Shaping a nanobody against a Roadblock/LAMTOR2 domain

Our starting design was a 122-residue nanobody that sat across the strands of its target and reached the neighbouring helices with CDR3. The target was a Roadblock/LAMTOR2 domain-containing protein from Chloroflexota. Every structure and binding outcome here was computed rather than measured.

Target: MDSKQVLTRTKAGRRFMGFMRALNRGSEQDVRGLVENDITDDALNAHSAEVWEAQLQYIRAMSGGLRVVNVIAEDEYRVVVLMQAHDNERLHVIDMAVEEDFPHRVAQFIQRLA

Starting nanobody: EVQLQASGGGLVQAGGSLRLSCAASGSIFRVLDMAWYRQSPGKERELVAKSDVVTTSYADSVKGRFTISNDAAKNTVDLQMNSLKPEDTAVYYCNARVPKSPIYAGDYEDVWGQGTQVTVSS

Co-folded model of the target and the binder:
Amino acid sequence: MDSKQVLTRTKAGRRFMGFMRALNRGSEQDVRGLVENDITDDALNAHSAEVWEAQLQYIRAMSGGLRVVNVIAEDEYRVVVLMQAHDNERLHVIDMAVEEDFPHRVAQFIQRLA
Amino acid sequence: EVQLQASGGGLVQAGGSLRLSCAASGSIFRVLDMAWYRQSPGKERELVAKSDVVTTSYADSVKGRFTISNDAAKNTVDLQMNSLKPEDTAVYYCNARVPKSPIYAGDYEDVWGQGTQVTVSS
Repeated sequence: MDSKQVLTRTKAGRRFMGFMRALNRGSEQDVRGLVENDITDDALNAHSAEVWEAQLQYIRAMSGGLRVVNVIAEDEYRVVVLMQAHDNERLHVIDMAVEEDFPHRVAQFIQRLA
Repeated sequence: EVQLQASGGGLVQAGGSLRLSCAASGSIFRVLDMAWYRQSPGKERELVAKSDVVTTSYADSVKGRFTISNDAAKNTVDLQMNSLKPEDTAVYYCNARVPKSPIYAGDYEDVWGQGTQVTVSS
């Protein structure tokens, strides 16, 4: 089963695919929309919406967009995904978790170089 | 408050096997990396095995005998210890790198379990 098929199986996987599609488009409106609609209140209490927007814009800008290479770990509410940057082919790891309650908004989105 | 619960220690004869398990609870955020350390009497605590999301590493003294496995989605790490020797006798501690931020990998703290005794008799 390829990595994209794996990511359709769980709440976290499906949210990840949608989240990354918007981030890869990368406009200011796309990123603002993610932060306004798809981040939990607790995560926004840890860092403001402006901080979230700046980090997401930074990830988009430094990578040129990220494509899935491999799913490292998958659970109903968490995915850890190996990604490759479009602009420089560097590898990144995205660790994303979602809340268990509907609508399963993003509670954690941590990027690091692999 | 994040807590690490380690289990699986005990007494075993040389050449035997044990499996240690460690689970993290109480974290708002999912744990980044997990590791096993050990401390023998009269020695400093040393890294035994570490599992980050991409790689594993082992102390030279345990390579080929010990295997770390990580379930990042469940915040658990196991250490399979085979071909045990008396010099493996130690208190084994699990360790986790726990995020303090939902977005920055560099904002974390190290959390330690209480340890579990492993004793290997000749």

Numbering runs sequentially along each chain. Swaps always name nanobody residues, and the partners they touch belong to the target.

In CDR3, P102, I103 and Y104 lay against target H47 and its helical neighbours, and P102 made a backbone hydrogen bond with target F109. CDR1 and the framework met target R78, while V53 in CDR2 rested on target V80 and V93.

1. We begin with V54K in CDR2, where valine grazed target V93 and A114. Relative to the starting design, predicted binding deteriorated sharply. No reliable pose emerged, perhaps because a long, charged lysine suited those nonpolar neighbours poorly.

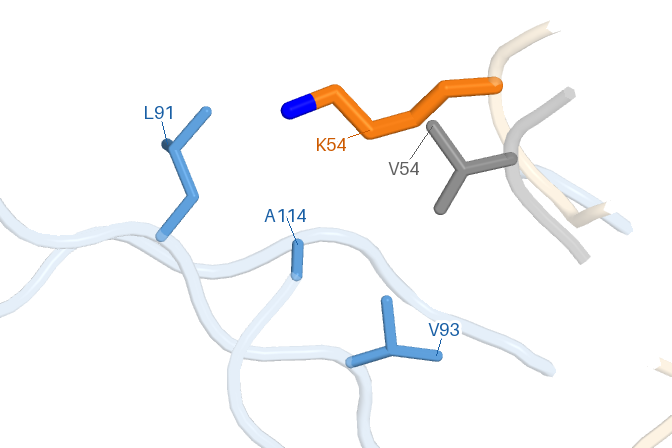
V54K near target L91, V93 and A114, with the old side chain gray, the new one orange and target residues blue. Each close-up shows one of several predicted models, with close polar atoms joined by dashes; the text counts only contacts that most of the models share.

2. Next came L32I/D33Q/D52I/P102N. L32 brushed target D95, I110 and R112, D33 had no steady partner, D52 brushed R112, and P102 nestled against A43, A46, H47 and W52. The combination severely compromised predicted affinity, leaving no dependable pose. Losing proline's compact, rigid ring was a plausible cause, though the swaps were not separated.

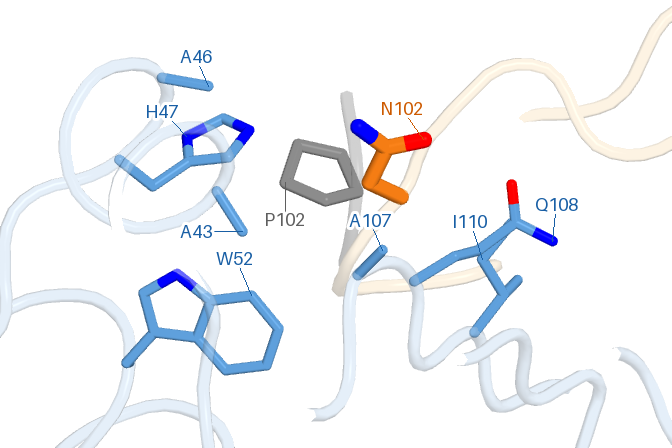
P102N beside target A43, A46, H47 and W52.

3. Y104H changed the CDR3 tyrosine lying against target H47, V51 and Q55. What happened to predicted binding was that it fell steeply, with no convincing pose. In this version of the loop, the smaller, more polar ring may have covered the helix less well.

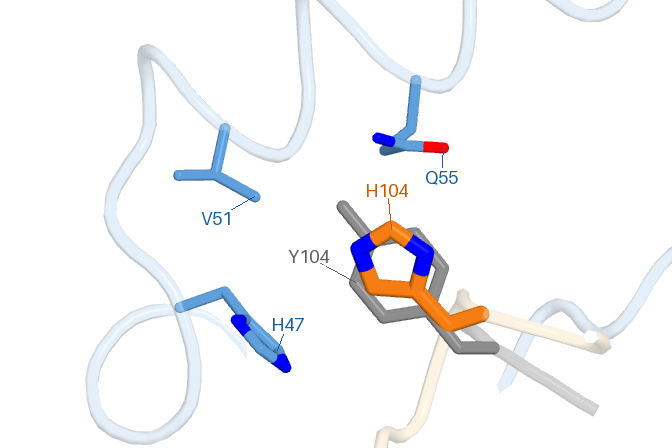
Y104H beside target H47, V51 and Q55.

4. D52N replaced a CDR2 aspartate that lightly touched target R112. What it did, basically, was boost predicted binding, and this candidate became the running best. Asparagine kept the shape, dropped the charge and touched R112 just as lightly, so the contacts did not explain the gain.

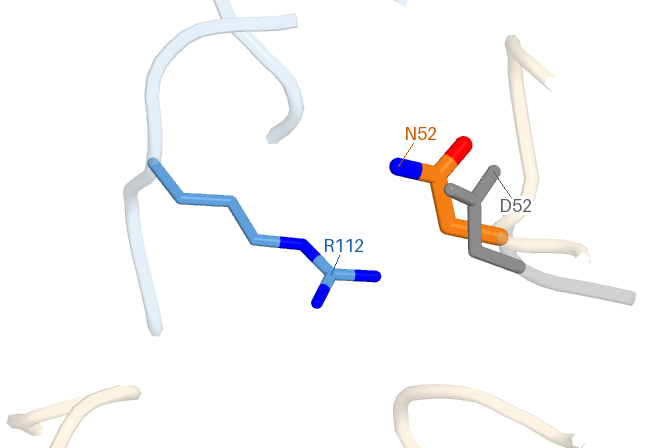
D52N near target R112.

5. In F29H/V31H/S101N/P102K, F29 had skimmed target Q108, V31's backbone had hydrogen-bonded to R78, S101 had bonded to H47, and P102 had sat against the helices. Incorporating these swaps was predicted to reduce affinity greatly. No trustworthy pose remained; a flexible, charged lysine in proline's snug site was one suspect among several.

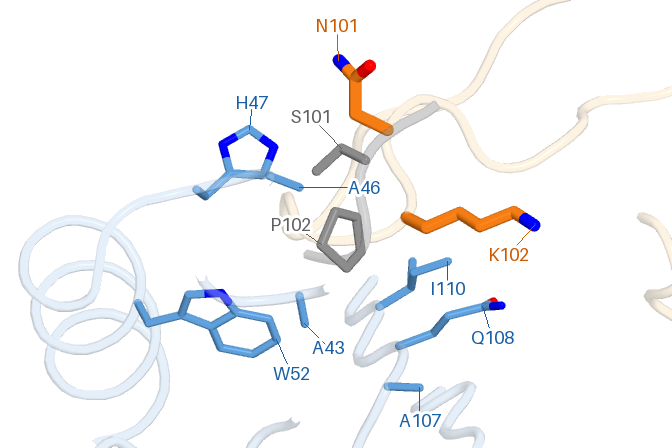
P102K and S101N near target A46, H47 and W52.

6. V54T/S101T/Y104D altered V54's light touch on target I72 and V93, S101's bond to H47, and Y104's contact with the helix. Against the running best, modelled binding deteriorated badly, and the pose was uncertain. The swaps removed nonpolar surface at 54 and 104 and may have crowded 101.

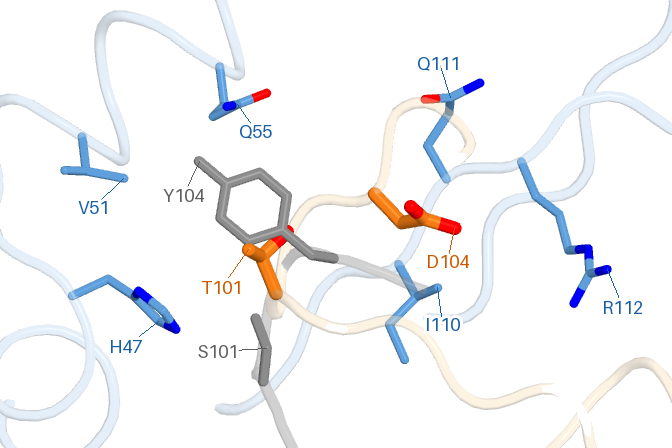
Y104D and S101T near target H47, V51 and Q55.

7. Then came F29I/P99A/I103L. F29 skimmed target Q108, P99 rested on I110, and I103 pressed against H47, W52 and Q55. The swaps boosted predicted affinity, giving a new running best. I29 made backbone hydrogen bonds to target R78 and Q108 and lay against R78 and A97. A99 only grazed I110, while L103 added V51 to its partners. Closer fit in either loop could have helped.

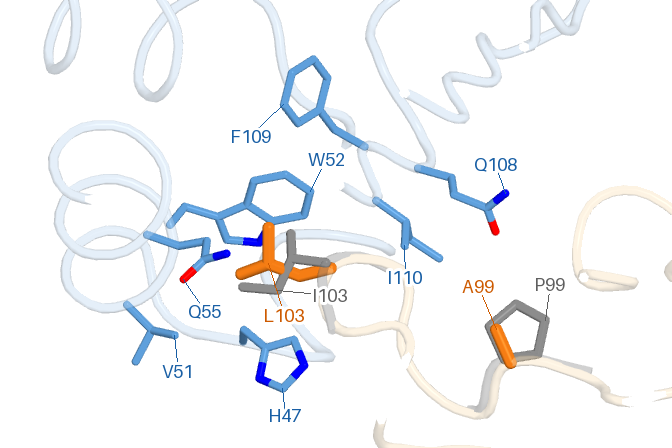
I103L and P99A near target H47, V51, W52, Q55 and I110.

8. V31Y/D33R/A99Y/P102S changed V31, bonded to target R78; D33, now in a salt bridge with R112; A99, grazing I110; and P102, against the helices. Predicted binding went far down, without a credible pose. An arginine facing R112 could have turned attraction into repulsion, although added bulk or the missing proline might also have been responsible.

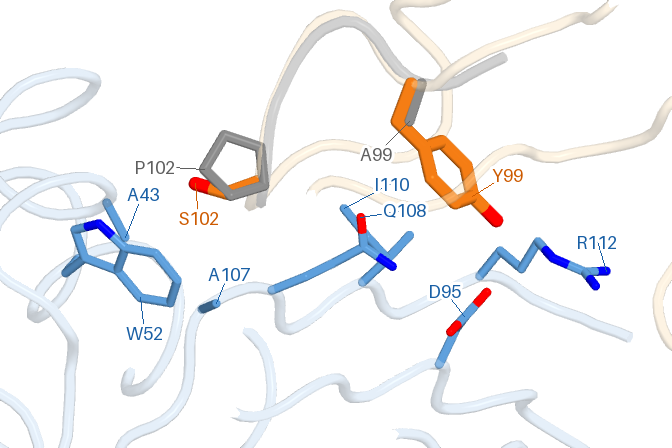
P102S and A99Y near target A43, W52, Q108 and I110.

9. L103T changed only the leucine resting on target H47, V51, W52 and Q55. Basically, it slashed predicted binding, and no reliable pose was found. Threonine, short and polar, probably could not cover this largely hydrophobic patch.

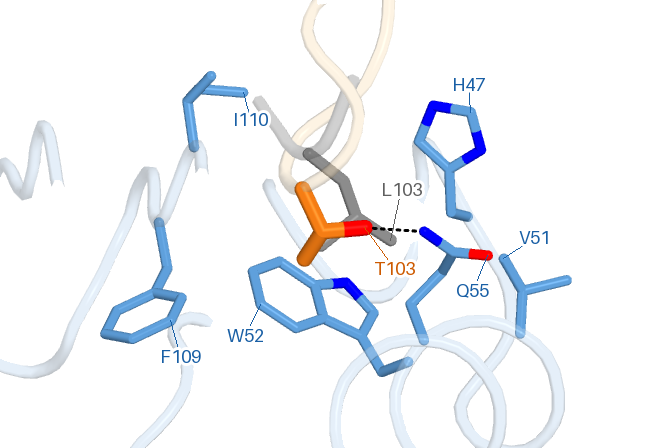
L103T beside target H47, V51, W52 and Q55.

10. With V31I/D33N/A105S, the contacts in question were V31's backbone bond to target R78, D33's salt bridge to R112, and A105's packing against R112. Incorporating the set reduced predicted affinity. I31 and S105 kept those contacts and nanobody L32 settled against R112, but neutral N33 only brushed it. The lost salt bridge was a likely cost, though it was not tested alone.

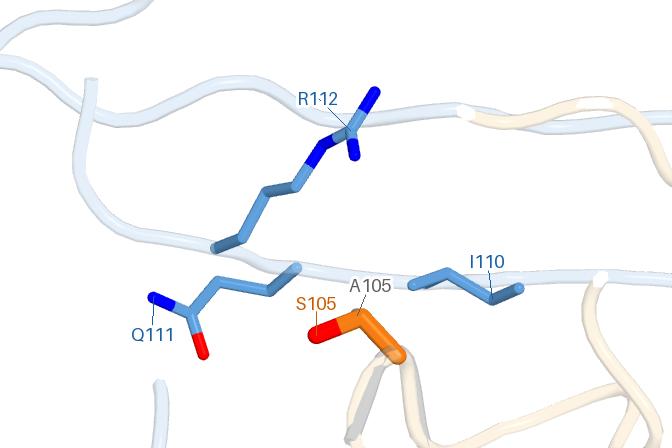
A105S near target I110, Q111 and R112.

11. Y104K returned to the tyrosine on target H47, V51 and Q55. Compared with the running best, predicted binding deteriorated sharply, with no dependable pose. This design apparently relied on the broad ring, which a slender lysine could not replace.

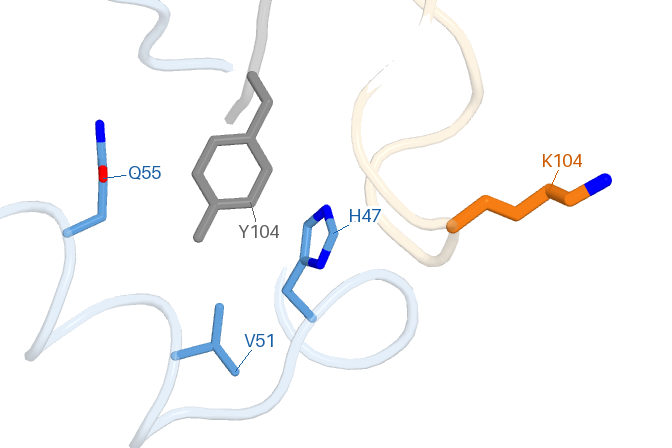
Y104K, laid onto the earlier design's pose, beside target H47, V51 and Q55.

12. In R30S/V31I/Y104K/G106D, R30 had grazed target Q108, V31 had bonded to R78, Y104 had lain on the helix, and G106 had lacked a steady partner. These swaps boosted predicted affinity and became the running best. S30 hydrogen-bonded to target D95, I31 brushed R112, K104 only brushed H47 and V51, and D106 stayed free. Nanobody I28 and I29 let go of target R78, while framework A72 bonded to it, L32 packed against R112 and V54 against L82. This new seating on the strands may have made the tyrosine dispensable. A swap that was costly alone was thus tolerated in company.

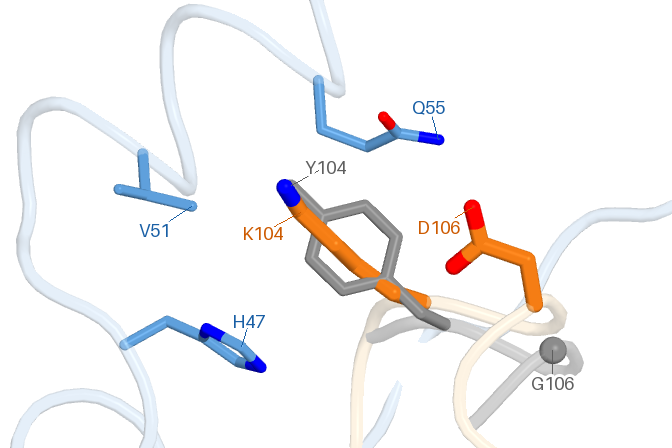
Y104K and G106D near target H47, V51 and Q55.

13. S30G/N52F/L103K/K104D changed S30's bond to target D95, N52's light touch on R112 and A114, L103's helical packing, and K104's glancing contact with H47 and V51. Predicted binding plunged, and no convincing pose emerged. Putting charge on the hydrophobic patch and removing serine's hydroxyl were both plausible causes.

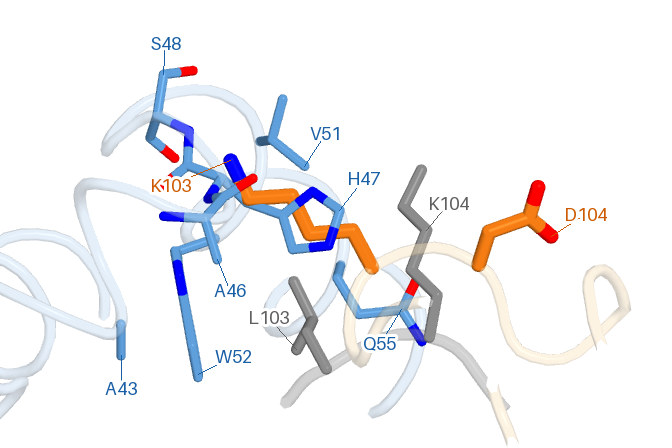
L103K and K104D, laid onto the earlier design's pose, near target H47, V51, W52 and Q55.

14. L103I restored the original residue where leucine met target H47, V51, W52 and Q55. What that did was reduce predicted binding. Isoleucine lost V51 and nanobody V54 lost target L82, although P102 gained A43. Leucine branches farther from the backbone, which probably fitted this patch better.

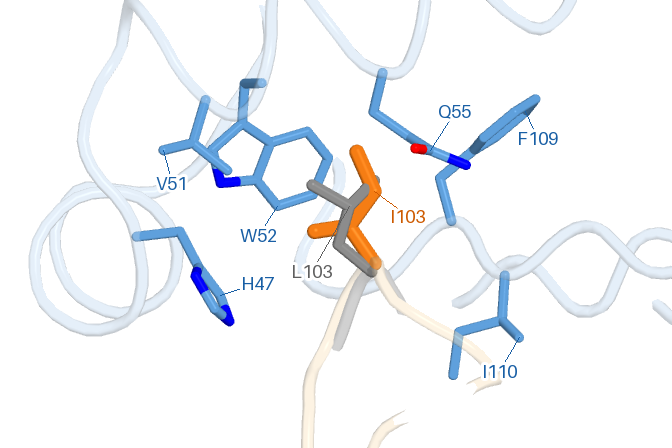
L103I beside target H47, V51, W52 and Q55.

15. Before I29L/S30N/N52F, I29's backbone bonded to target Q108, S30 bonded to D95, and N52 brushed R112 and A114. Incorporating these swaps cut predicted affinity heavily. L29 engaged target R78, F52 packed against V93 and R112, and D33 regained its salt bridge. But N30 merely grazed Q108, and nanobody V54 and A72 lost target A114 and R78, respectively. The new contacts apparently did not make up for the old.

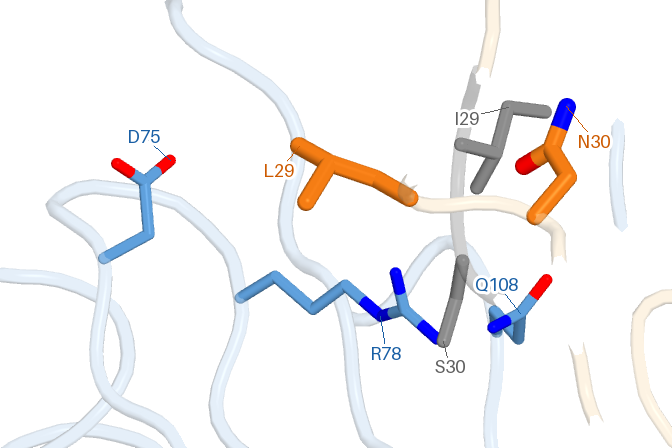
I29L and S30N near target D75, R78 and Q108, with the old binder laid onto the new pose.

16. N52D/S101N/K104N/A105G altered S101's bond to target H47 and several light contacts: N52 with R112 and A114, K104 with H47 and V51, and A105 with I110, Q111 and R112. Modelled binding fell far below the running best, with no trustworthy pose. Undoing D52N may have contributed, as may disturbing the H47 bond or loosening CDR3 with glycine.

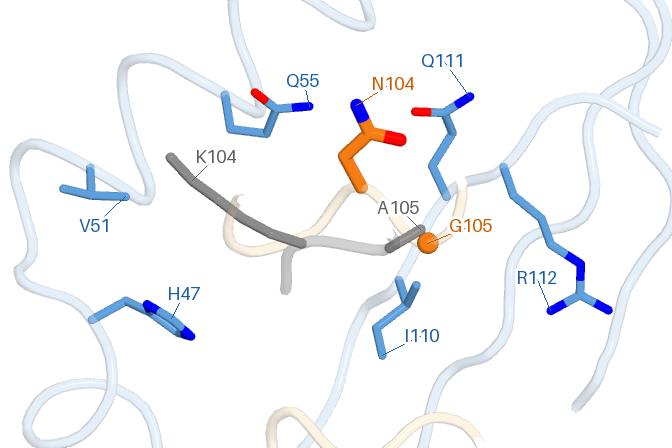
A105G and K104N near target H47, V51, Q111 and R112.

17. In L32Q/S101T/P102L/L103A, L32 had packed against and backbone-bonded to target R112, while S101, P102 and L103 had gripped the region around H47. The swaps severely compromised predicted affinity, and the nanobody took a different pose. Q32 and A103 had no steady partners, T101 grazed target Q55, and L102 grazed A54 and Q55. Changing both anchoring regions together probably left too little to hold the old position.

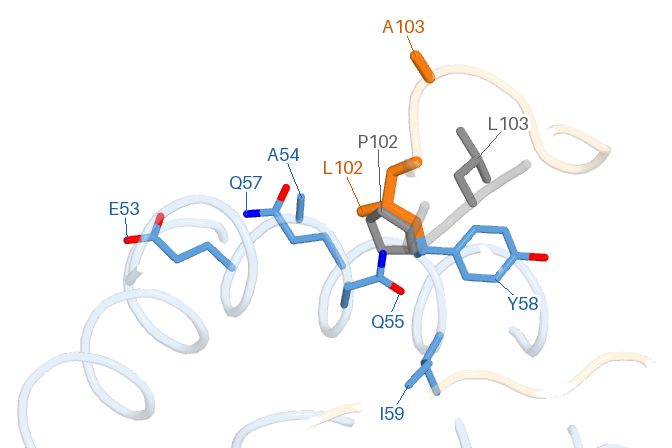
P102L and L103A near target A54, Q55 and Y58, with the old binder laid onto the new pose.

The overall best was candidate 12, carrying F29I/R30S/V31I/D52N/P99A/I103L/Y104K/G106D. It was predicted to bind far better than the start, with a confidently modelled interface.

Final nanobody: EVQLQASGGGLVQAGGSLRLSCAASGSIISILDMAWYRQSPGKERELVAKSNVVTTSYADSVKGRFTISNDAAKNTVDLQMNSLKPEDTAVYYCNARVAKSPLKADDYEDVWGQGTQVTVSS

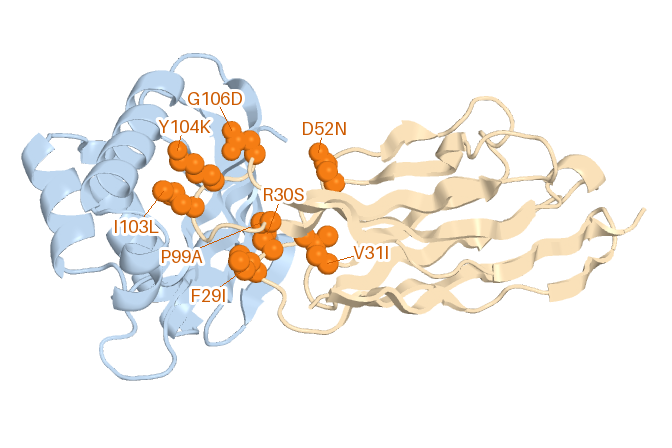
The final complex, with the target pale blue, the nanobody pale orange and side chains that differ from the start as orange spheres.

So what did this target want? The predictions favored a CDR3 anchor with S101 hydrogen-bonding to target H47, P102 tucked against A46, H47, W52 and Q108 while backbone-bonded to F109, and L103 covering H47, V51, W52 and Q55. Leucine's advantage was tested directly; serine and proline were only ever changed alongside other residues.

On the strands, they favored a small hydrogen-bonding side chain at 30 for target D95, leucine at 32 against R112, neutral asparagine at 52, and nonpolar valines at 53 and 54 against I72, L82 and A114. Backbone bonds from I29 to target Q108 and from A72 to R78 completed the interface.

They disfavored lysine at 54, short or charged residues at 103, and combinations disturbing 101 or 102. Giving up Y104 was favorable only in the candidate that also reseated CDR1.